# Side-chain changes in a minibinder against an IS110 family transposase

The target is an IS110 family transposase from Desulfobacteraceae, or possibly one domain of it. Its site is a largely helical surface where hydrophobic side chains lie beside arginines, bordered by loops carrying glutamates and a tyrosine.

Target sequence: MEKNNITIGMDLGDQSHIVVVLDKTGEEIEMGSIRNTENSLRKFFSRYKSPTVAIEAGTHSPWISRLLNEIGCTVYVGNPRKLRIIWDSYEKSDKRDARILAMVCRVEPRLL

Starting binder, 94 residues: SLRLEFLFVVLRNILIAEESGNKKLLRTIVRGLDEFKENSSKMTDEEFKKWYLEKAKLYLKLFKEALKTAPEEHKKDYEKAIKEFEKVIKELEQ

Backbone model:
């Protein structure tokens, strides 16, 4: 049975995406890579019942957000300028970016 | 705002605890984020400032303790976190 109150951060790439999945207590329960295809995204996100997902605005975010909404996810598309303060403080990595998106989504999605 | 500052400061520094495997530090910070989520809008600005100061002092202490046993590849990140919380405390005590 899928856990309730799942939050997922997804760092978008051209060929693949990095995801971090947090449970309701903020603990990471999954981290992985998803191919940048509709089929792979549908397969991954259907494993969770109505998760909340945060992604950063970019080339692929319009079509991905529409797809995830169609599946039944609640989607936040974050503004890179608002998030820059966090990113500028750390050496960036795809996993770090995904985890921060998931945690912001969990605690204060209005920042997105 | 001071509430936004808390969020950005803590979010920047939670990664260090997670990547270094320091579960006690990670859980303490996550618990503080949950307190923020539940209570920050119910506090006056003065109550929040006092609460934030208490959290910053707690996290500073824990990051200093963690630095003593930190893996070498994480020591600079811990030192950066310590400097940031010291700055926060100084600003809040003005």

All structures and binding outcomes here come from prediction, not experiment.

In the starting model, binder helix 1 lies across target Ile85, Ile86, Ile100, Met103 and Leu111, while helix 2 reaches target Met103, Arg106 and Val107. Each step modifies the current lead, the best design up to that point. Residues belong to the binder unless assigned to the target.

## 1. Glutamine in place of Leu7

With glutamine in place of Leu7, affinity is predicted to fall sharply. Leu7, on helix 1, rests against target Glu108 and Leu111. The variant cannot be placed reliably on the target, so its contacts are unknown, but a polar amide is plausibly a poor substitute in this packing. The starting design remains the current lead.

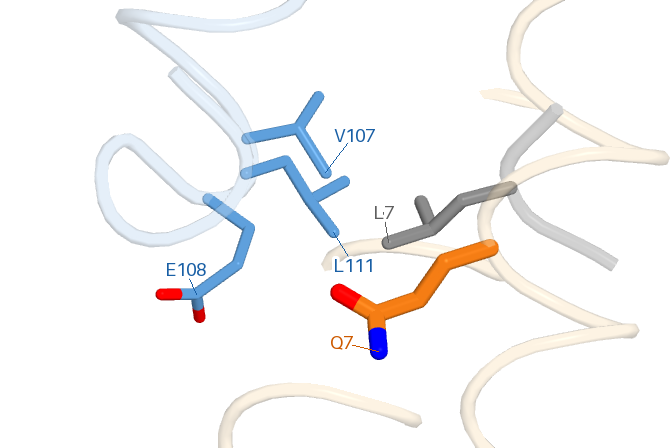
Leu7 (gray) and its glutamine replacement (orange) are shown with target Val107, Glu108 and Leu111 (blue). Throughout, dashed lines are the polar contacts of just the one model drawn; the text counts only contacts that most of the models share.

## 2. Phenylalanine in place of Leu33

The variant with phenylalanine in place of Leu33 is predicted to perform far worse than the current lead. Leu33 sits on helix 2 against target Met103 and Val107, and no dependable binding arrangement emerges after the change. Both side chains are hydrophobic, which suggests a problem of size or shape. Leucine stays.

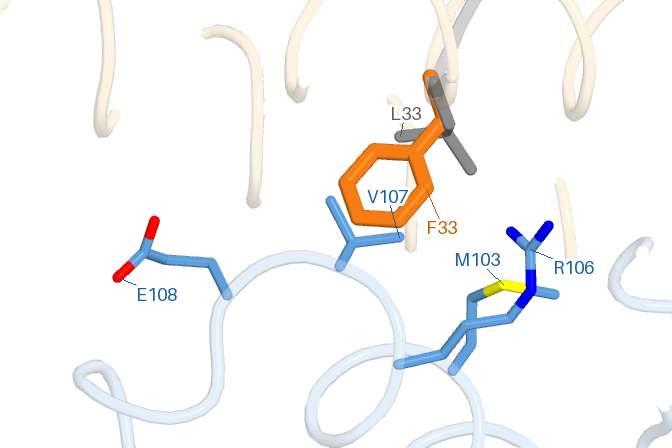
Phenylalanine in place of Leu33 is overlaid on the earlier pose, near target Met103, Arg106 and Val107.

## 3. Phenylalanine, serine and glutamine at positions 4, 19 and 37

This step puts phenylalanine in place of Leu4, serine in place of Glu19 and glutamine in place of Lys37. The predicted outcome is a large loss of affinity. In the current lead, Leu4 touches target Leu111, Glu19 forms a salt bridge with target Arg96, and Lys37 hydrogen-bonds to the backbone of target Arg106. The variant's placement is uncertain, and the loss cannot be assigned to any one change. None is kept.

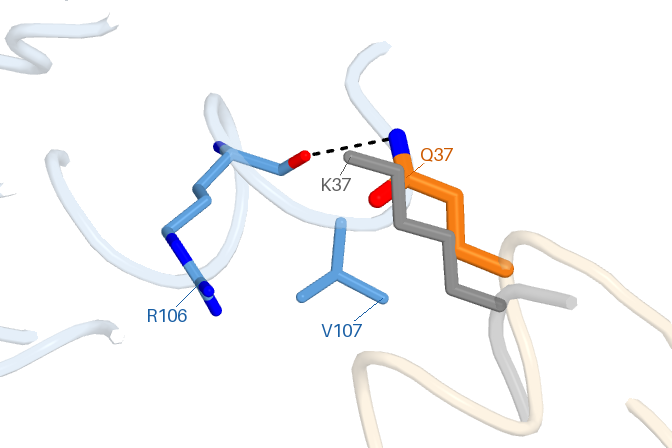
Glutamine in place of Lys37 is shown with target Arg106 and Val107.

## 4. Arginine in place of Leu11

In the modelled complex, the variant with arginine in place of Leu11 binds far less favorably than the current lead. Leu11 projects from helix 1 onto target Ile86 and Met103. The variant has no well-defined position on the target, probably because a charged group is costly to bury against these nonpolar residues. Leucine is retained.

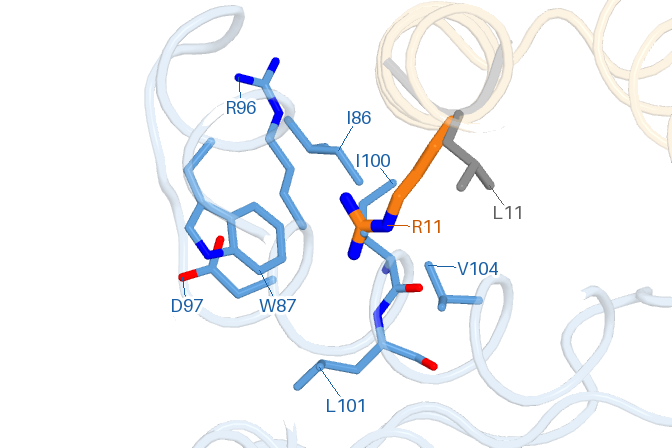
Arginine in place of Leu11 is overlaid on the earlier pose, among target Ile86, Trp87, Ile100 and Val104.

## 5. Leucine, valine and serine at positions 13, 16 and 77

Introduced together, leucine in place of Asn13, valine in place of Ile16 and serine in place of Asp77 are a predicted setback for binding. Beforehand, Asn13 hydrogen-bonds to target Tyr90, Ile16 leans on the same residue, and Asp77 on helix 4 pairs with target Arg96. All three interactions are at risk, but the new complex is too uncertain to show which matters. The set is dropped.

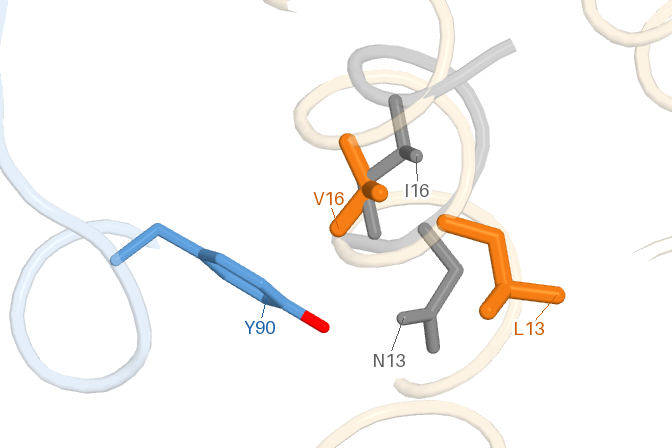
Valine in place of Ile16 and leucine in place of Asn13 appear with target Tyr90.

## 6. Isoleucine in place of Phe36

There is reason to expect that isoleucine in place of Phe36 makes binding much weaker. Phe36, on helix 2, only grazes target Val107, and the variant yields no trustworthy complex, so the contacts do not explain the loss. The ring may help support the binder's own fold. The current lead stands.

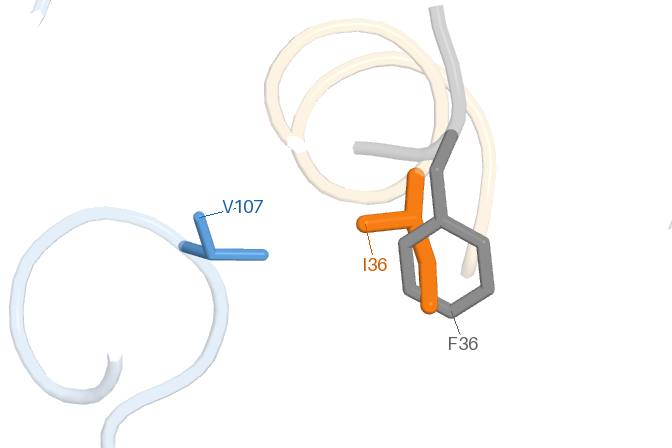
Isoleucine in place of Phe36 is shown beside target Val107.

## 7. Methionine, tyrosine and alanine at positions 18, 36 and 49

With methionine in place of Glu18, tyrosine in place of Phe36 and alanine in place of Lys49, affinity is predicted to rise greatly. Glu18, on helix 1, forms a salt bridge with target Arg99 but lies close to the like charge of target Glu28. Met18 gives up the bridge and lies against target Arg99 and Met103, plausibly replacing repulsion with nonpolar contact.

Tyr36 brushes target Val107 and Glu108, position 49 on helix 3 has no consistent target contact in either form, and Leu4 loses its contact with target Leu111. Although position 18 offers the clearest rationale, its contribution is not isolated. All three changes enter the current lead.

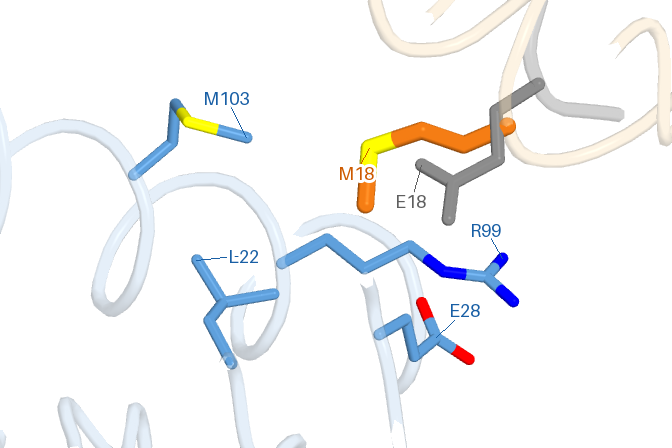
Methionine in place of Glu18 is shown with target Glu28, Arg99 and Met103.

## 8. Asparagine in place of Leu15

The variant with asparagine in place of Leu15 is predicted to perform worse than the current lead. Leu15, on helix 1, fits against target Arg96, Arg99 and Ile100. Asparagine no longer reaches target Arg99, and Met18 separates from target Met103. New polar interactions from Glu19 and Lys80 apparently do not compensate, suggesting that the target's isoleucine and arginine stems prefer a hydrophobic partner. Leucine stays.

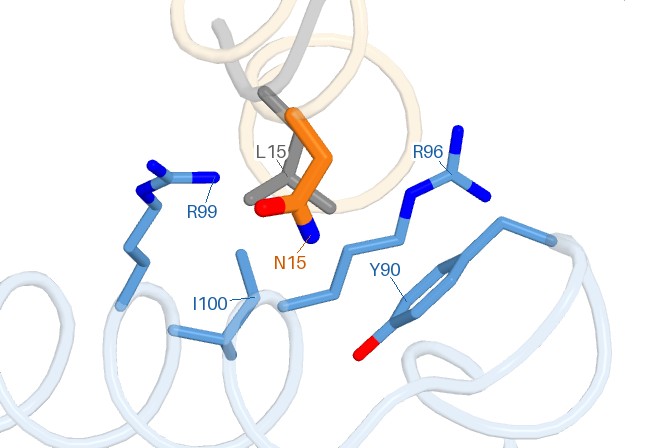
Asparagine in place of Leu15 appears among target Tyr90, Arg96, Arg99 and Ile100.

## 9. Arginine in place of Leu26

The change is arginine in place of Leu26, and the predicted outcome is a gain of affinity. Leu26, on helix 2, makes no lasting contact with the target, whereas arginine forms a salt bridge with target Glu27. A long, positive side chain reaching this acidic loop probably accounts for the gain. This variant becomes the current lead.

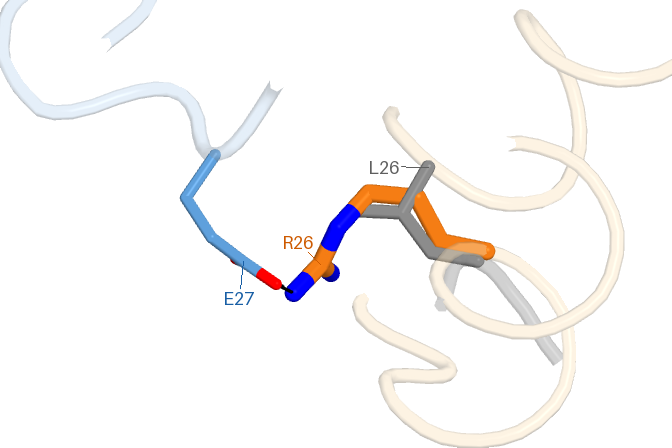
Arginine in place of Leu26 is shown with target Glu27.

## 10. Alanine, aspartate and lysine at positions 8, 19 and 27

In the modelled complex, the variant with alanine in place of Phe8, aspartate in place of Glu19 and lysine in place of Arg27 binds about as favorably as the current lead. Phe8 covers target Ile85, Ile86 and Leu111, of which alanine retains only Ile86. Asp19 keeps the salt bridge to target Arg96 and adds one to target Arg99, while Lys27 preserves the pairing with target Glu27.

Elsewhere, Leu4 meets target Ile85 and Leu111 and Leu15 meets target Tyr90, but Ile14 and Leu33 leave target Met103. Gains and losses may cancel. The changes are not carried forward.

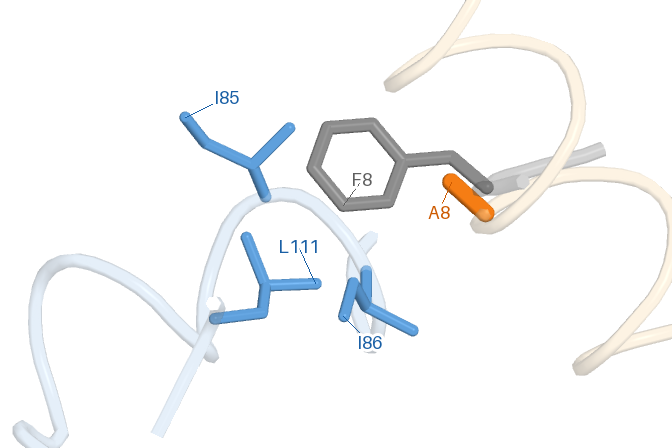
Alanine in place of Phe8 appears with target Ile85, Ile86 and Leu111.

## 11. Proline in place of Glu19

Introduced into this binder, proline in place of Glu19 is a predicted setback for binding. Glutamate lies along target Arg96 and pairs with its charge, while proline merely skims target Arg99. The lost salt bridge is a likely cause, and proline may also distort helix 1 because it cannot donate a backbone hydrogen bond. Glutamate is retained.

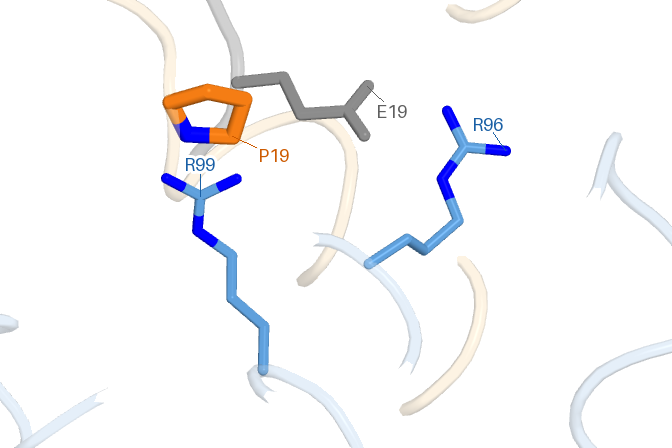
Proline in place of Glu19 is shown with target Arg96 and Arg99.

## 12. Glutamine in place of Leu7

Glutamine in place of Leu7, now applied to the updated lead, is expected to make binding much weaker. Glutamine touches target Glu108 and Leu111 just as leucine does, so the contacts alone do not explain the result. Together with step 1, it suggests that this position depends on nonpolar character. The change is rejected.

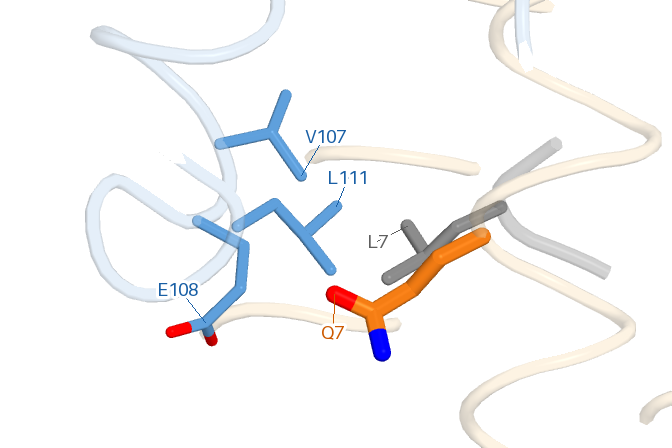
Glutamine in place of Leu7 appears beside target Val107, Glu108 and Leu111.

## 13. Valine in place of Ile16

With valine in place of Ile16, predicted affinity stays about the same. Isoleucine rests on target Tyr90, which the shorter valine scarcely reaches, so close packing here seems dispensable. The loss in step 5 may therefore reflect the other changes or their combination, although the surrounding design differs. Ile16 remains.

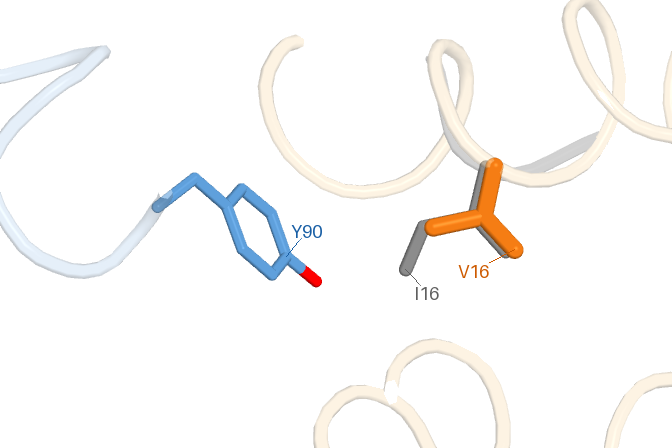
Valine in place of Ile16 is shown with target Tyr90.

## 14. Aspartate in place of Lys80

The variant with aspartate in place of Lys80 is predicted to perform on par with the current lead. Lys80, on helix 4, has only glancing contact with target Ser89 and Tyr90. Aspartate makes no persistent contact, while Tyr36 settles against target Val107. Tolerance of a charge reversal suggests a peripheral position. The current lead is unchanged.

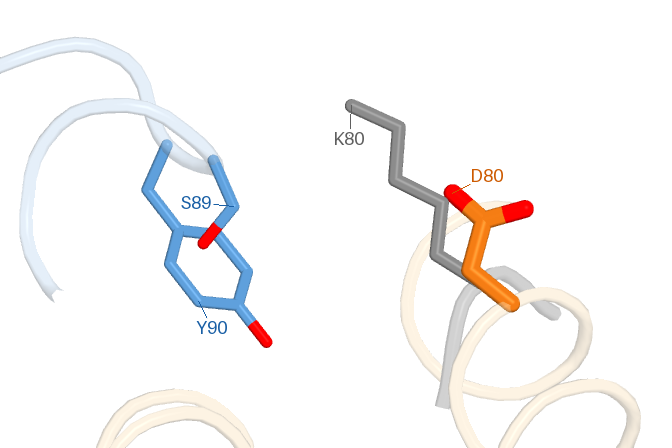
Aspartate in place of Lys80 appears with target Ser89 and Tyr90.

## 15. Lysine in place of Arg12

This step puts lysine in place of Arg12. The predicted outcome is essentially unchanged affinity. Arg12, on helix 1, contacts target Ile86 and Tyr90 and hydrogen-bonds to the former's backbone, whereas lysine only brushes target Ile86 and Ser89. New packing of Leu15 against target Arg96 and Tyr36 against target Val107 may offset the loss. Arginine stays.

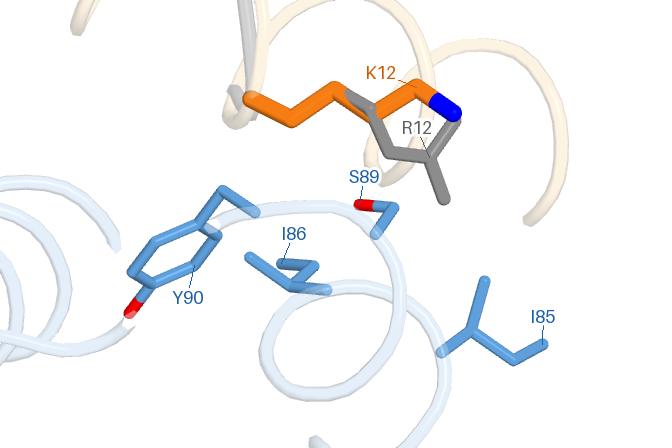
Lysine in place of Arg12 is shown with target Ile85, Ile86, Ser89 and Tyr90.

## 16. Tryptophan in place of Ile14

In the modelled complex, the variant with tryptophan in place of Ile14 binds far more favorably than the current lead. Ile14, on helix 1, touches target Met103, while tryptophan spans target Met103 and Arg99. Its broad ring plausibly suits both, since aromatic faces interact well with methionine and arginine.

Tyr36 also gains a hydrogen bond to target Glu108, and Arg12 and Leu15 add packing against target Ser89 and Arg96, respectively. In exchange, Phe8 leaves target Leu111, Met18 leaves target Met103 and Leu33 leaves target Val107. The variant becomes the current lead.

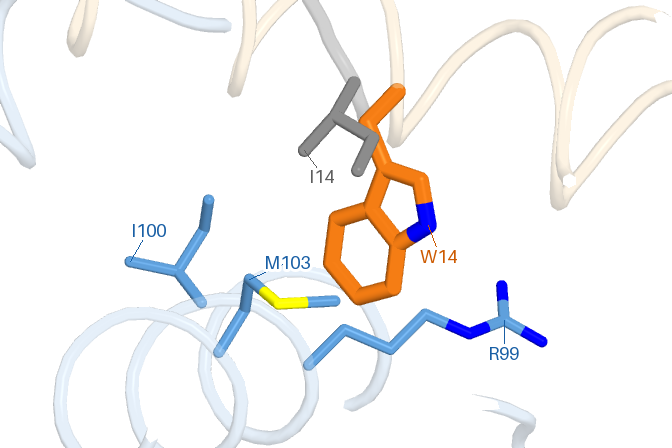
Tryptophan in place of Ile14 appears with target Arg99, Ile100 and Met103.

## 17. Serine, methionine and tyrosine at positions 7, 8 and 18

Introduced together, serine in place of Leu7, methionine in place of Phe8 and tyrosine in place of Met18 are a large predicted setback. Ser7 stays against target Glu108 and adds a hydrogen bond. Met8 keeps target Ile86 but trades target Ile85 for Leu111. Tyr18 hydrogen-bonds to target Glu28 and Arg99, the residues methionine rests against.

Leu4 and Leu11 gain packing, while Arg12, Leu15 and Leu33 lose some. A penalty for polarity at position 7 would agree with steps 1 and 12, but the changes are not separated here. None is kept.

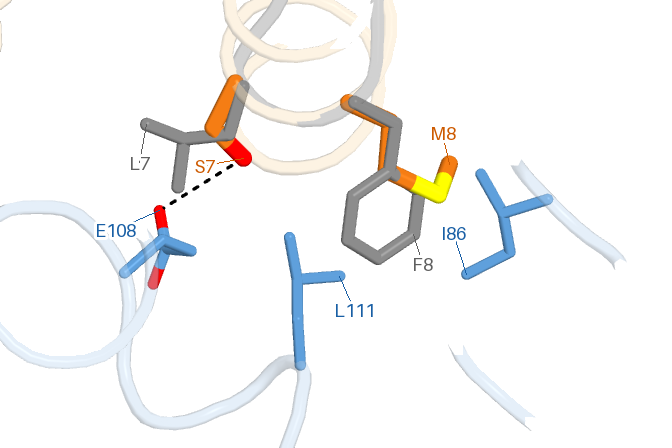
Methionine in place of Phe8 and serine in place of Leu7 appear with target Ile86, Glu108 and Leu111, the old binder overlaid on the new pose.

## Best design and target preferences

The best design comes from step 16 and is predicted to bind far better than the start. It carries Trp14, Met18, Arg26, Tyr36 and Ala49.

Final sequence: SLRLEFLFVVLRNWLIAMESGNKKLRRTIVRGLDEYKENSSKMTDEEFAKWYLEKAKLYLKLFKEALKTAPEEHKKDYEKAIKEFEKVIKELEQ

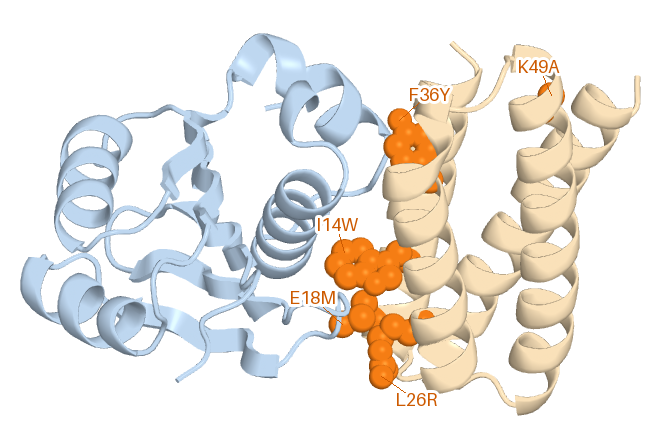
The final complex shows the target in pale blue and the binder in pale orange, with side chains that differ from the start as orange spheres.

The predictions favor a hydrophobic center built from helices 1 and 2. Leucines at positions 7, 11, 15 and 33 outperform the replacements tried, and tryptophan at 14, across target Arg99 and Met103, gives the largest gain from a single change. Methionine at 18 and tyrosine at 36 are favored as part of a group, with step 6 separately suggesting a need for an aromatic ring at 36.

Around that center, the models favor complementary charges: arginine at 26 for target Glu27 and an acidic residue at 19 for target Arg96. Asp34 also pairs with target Arg106, though its contribution is untested. Positions 12, 16 and 80 tolerate the single changes tried. The predictions argue against polar or charged residues at 7, 11 and 15, phenylalanine at 33, isoleucine at 36 and proline at 19, and against giving up nonpolar packing merely to add hydrogen bonds.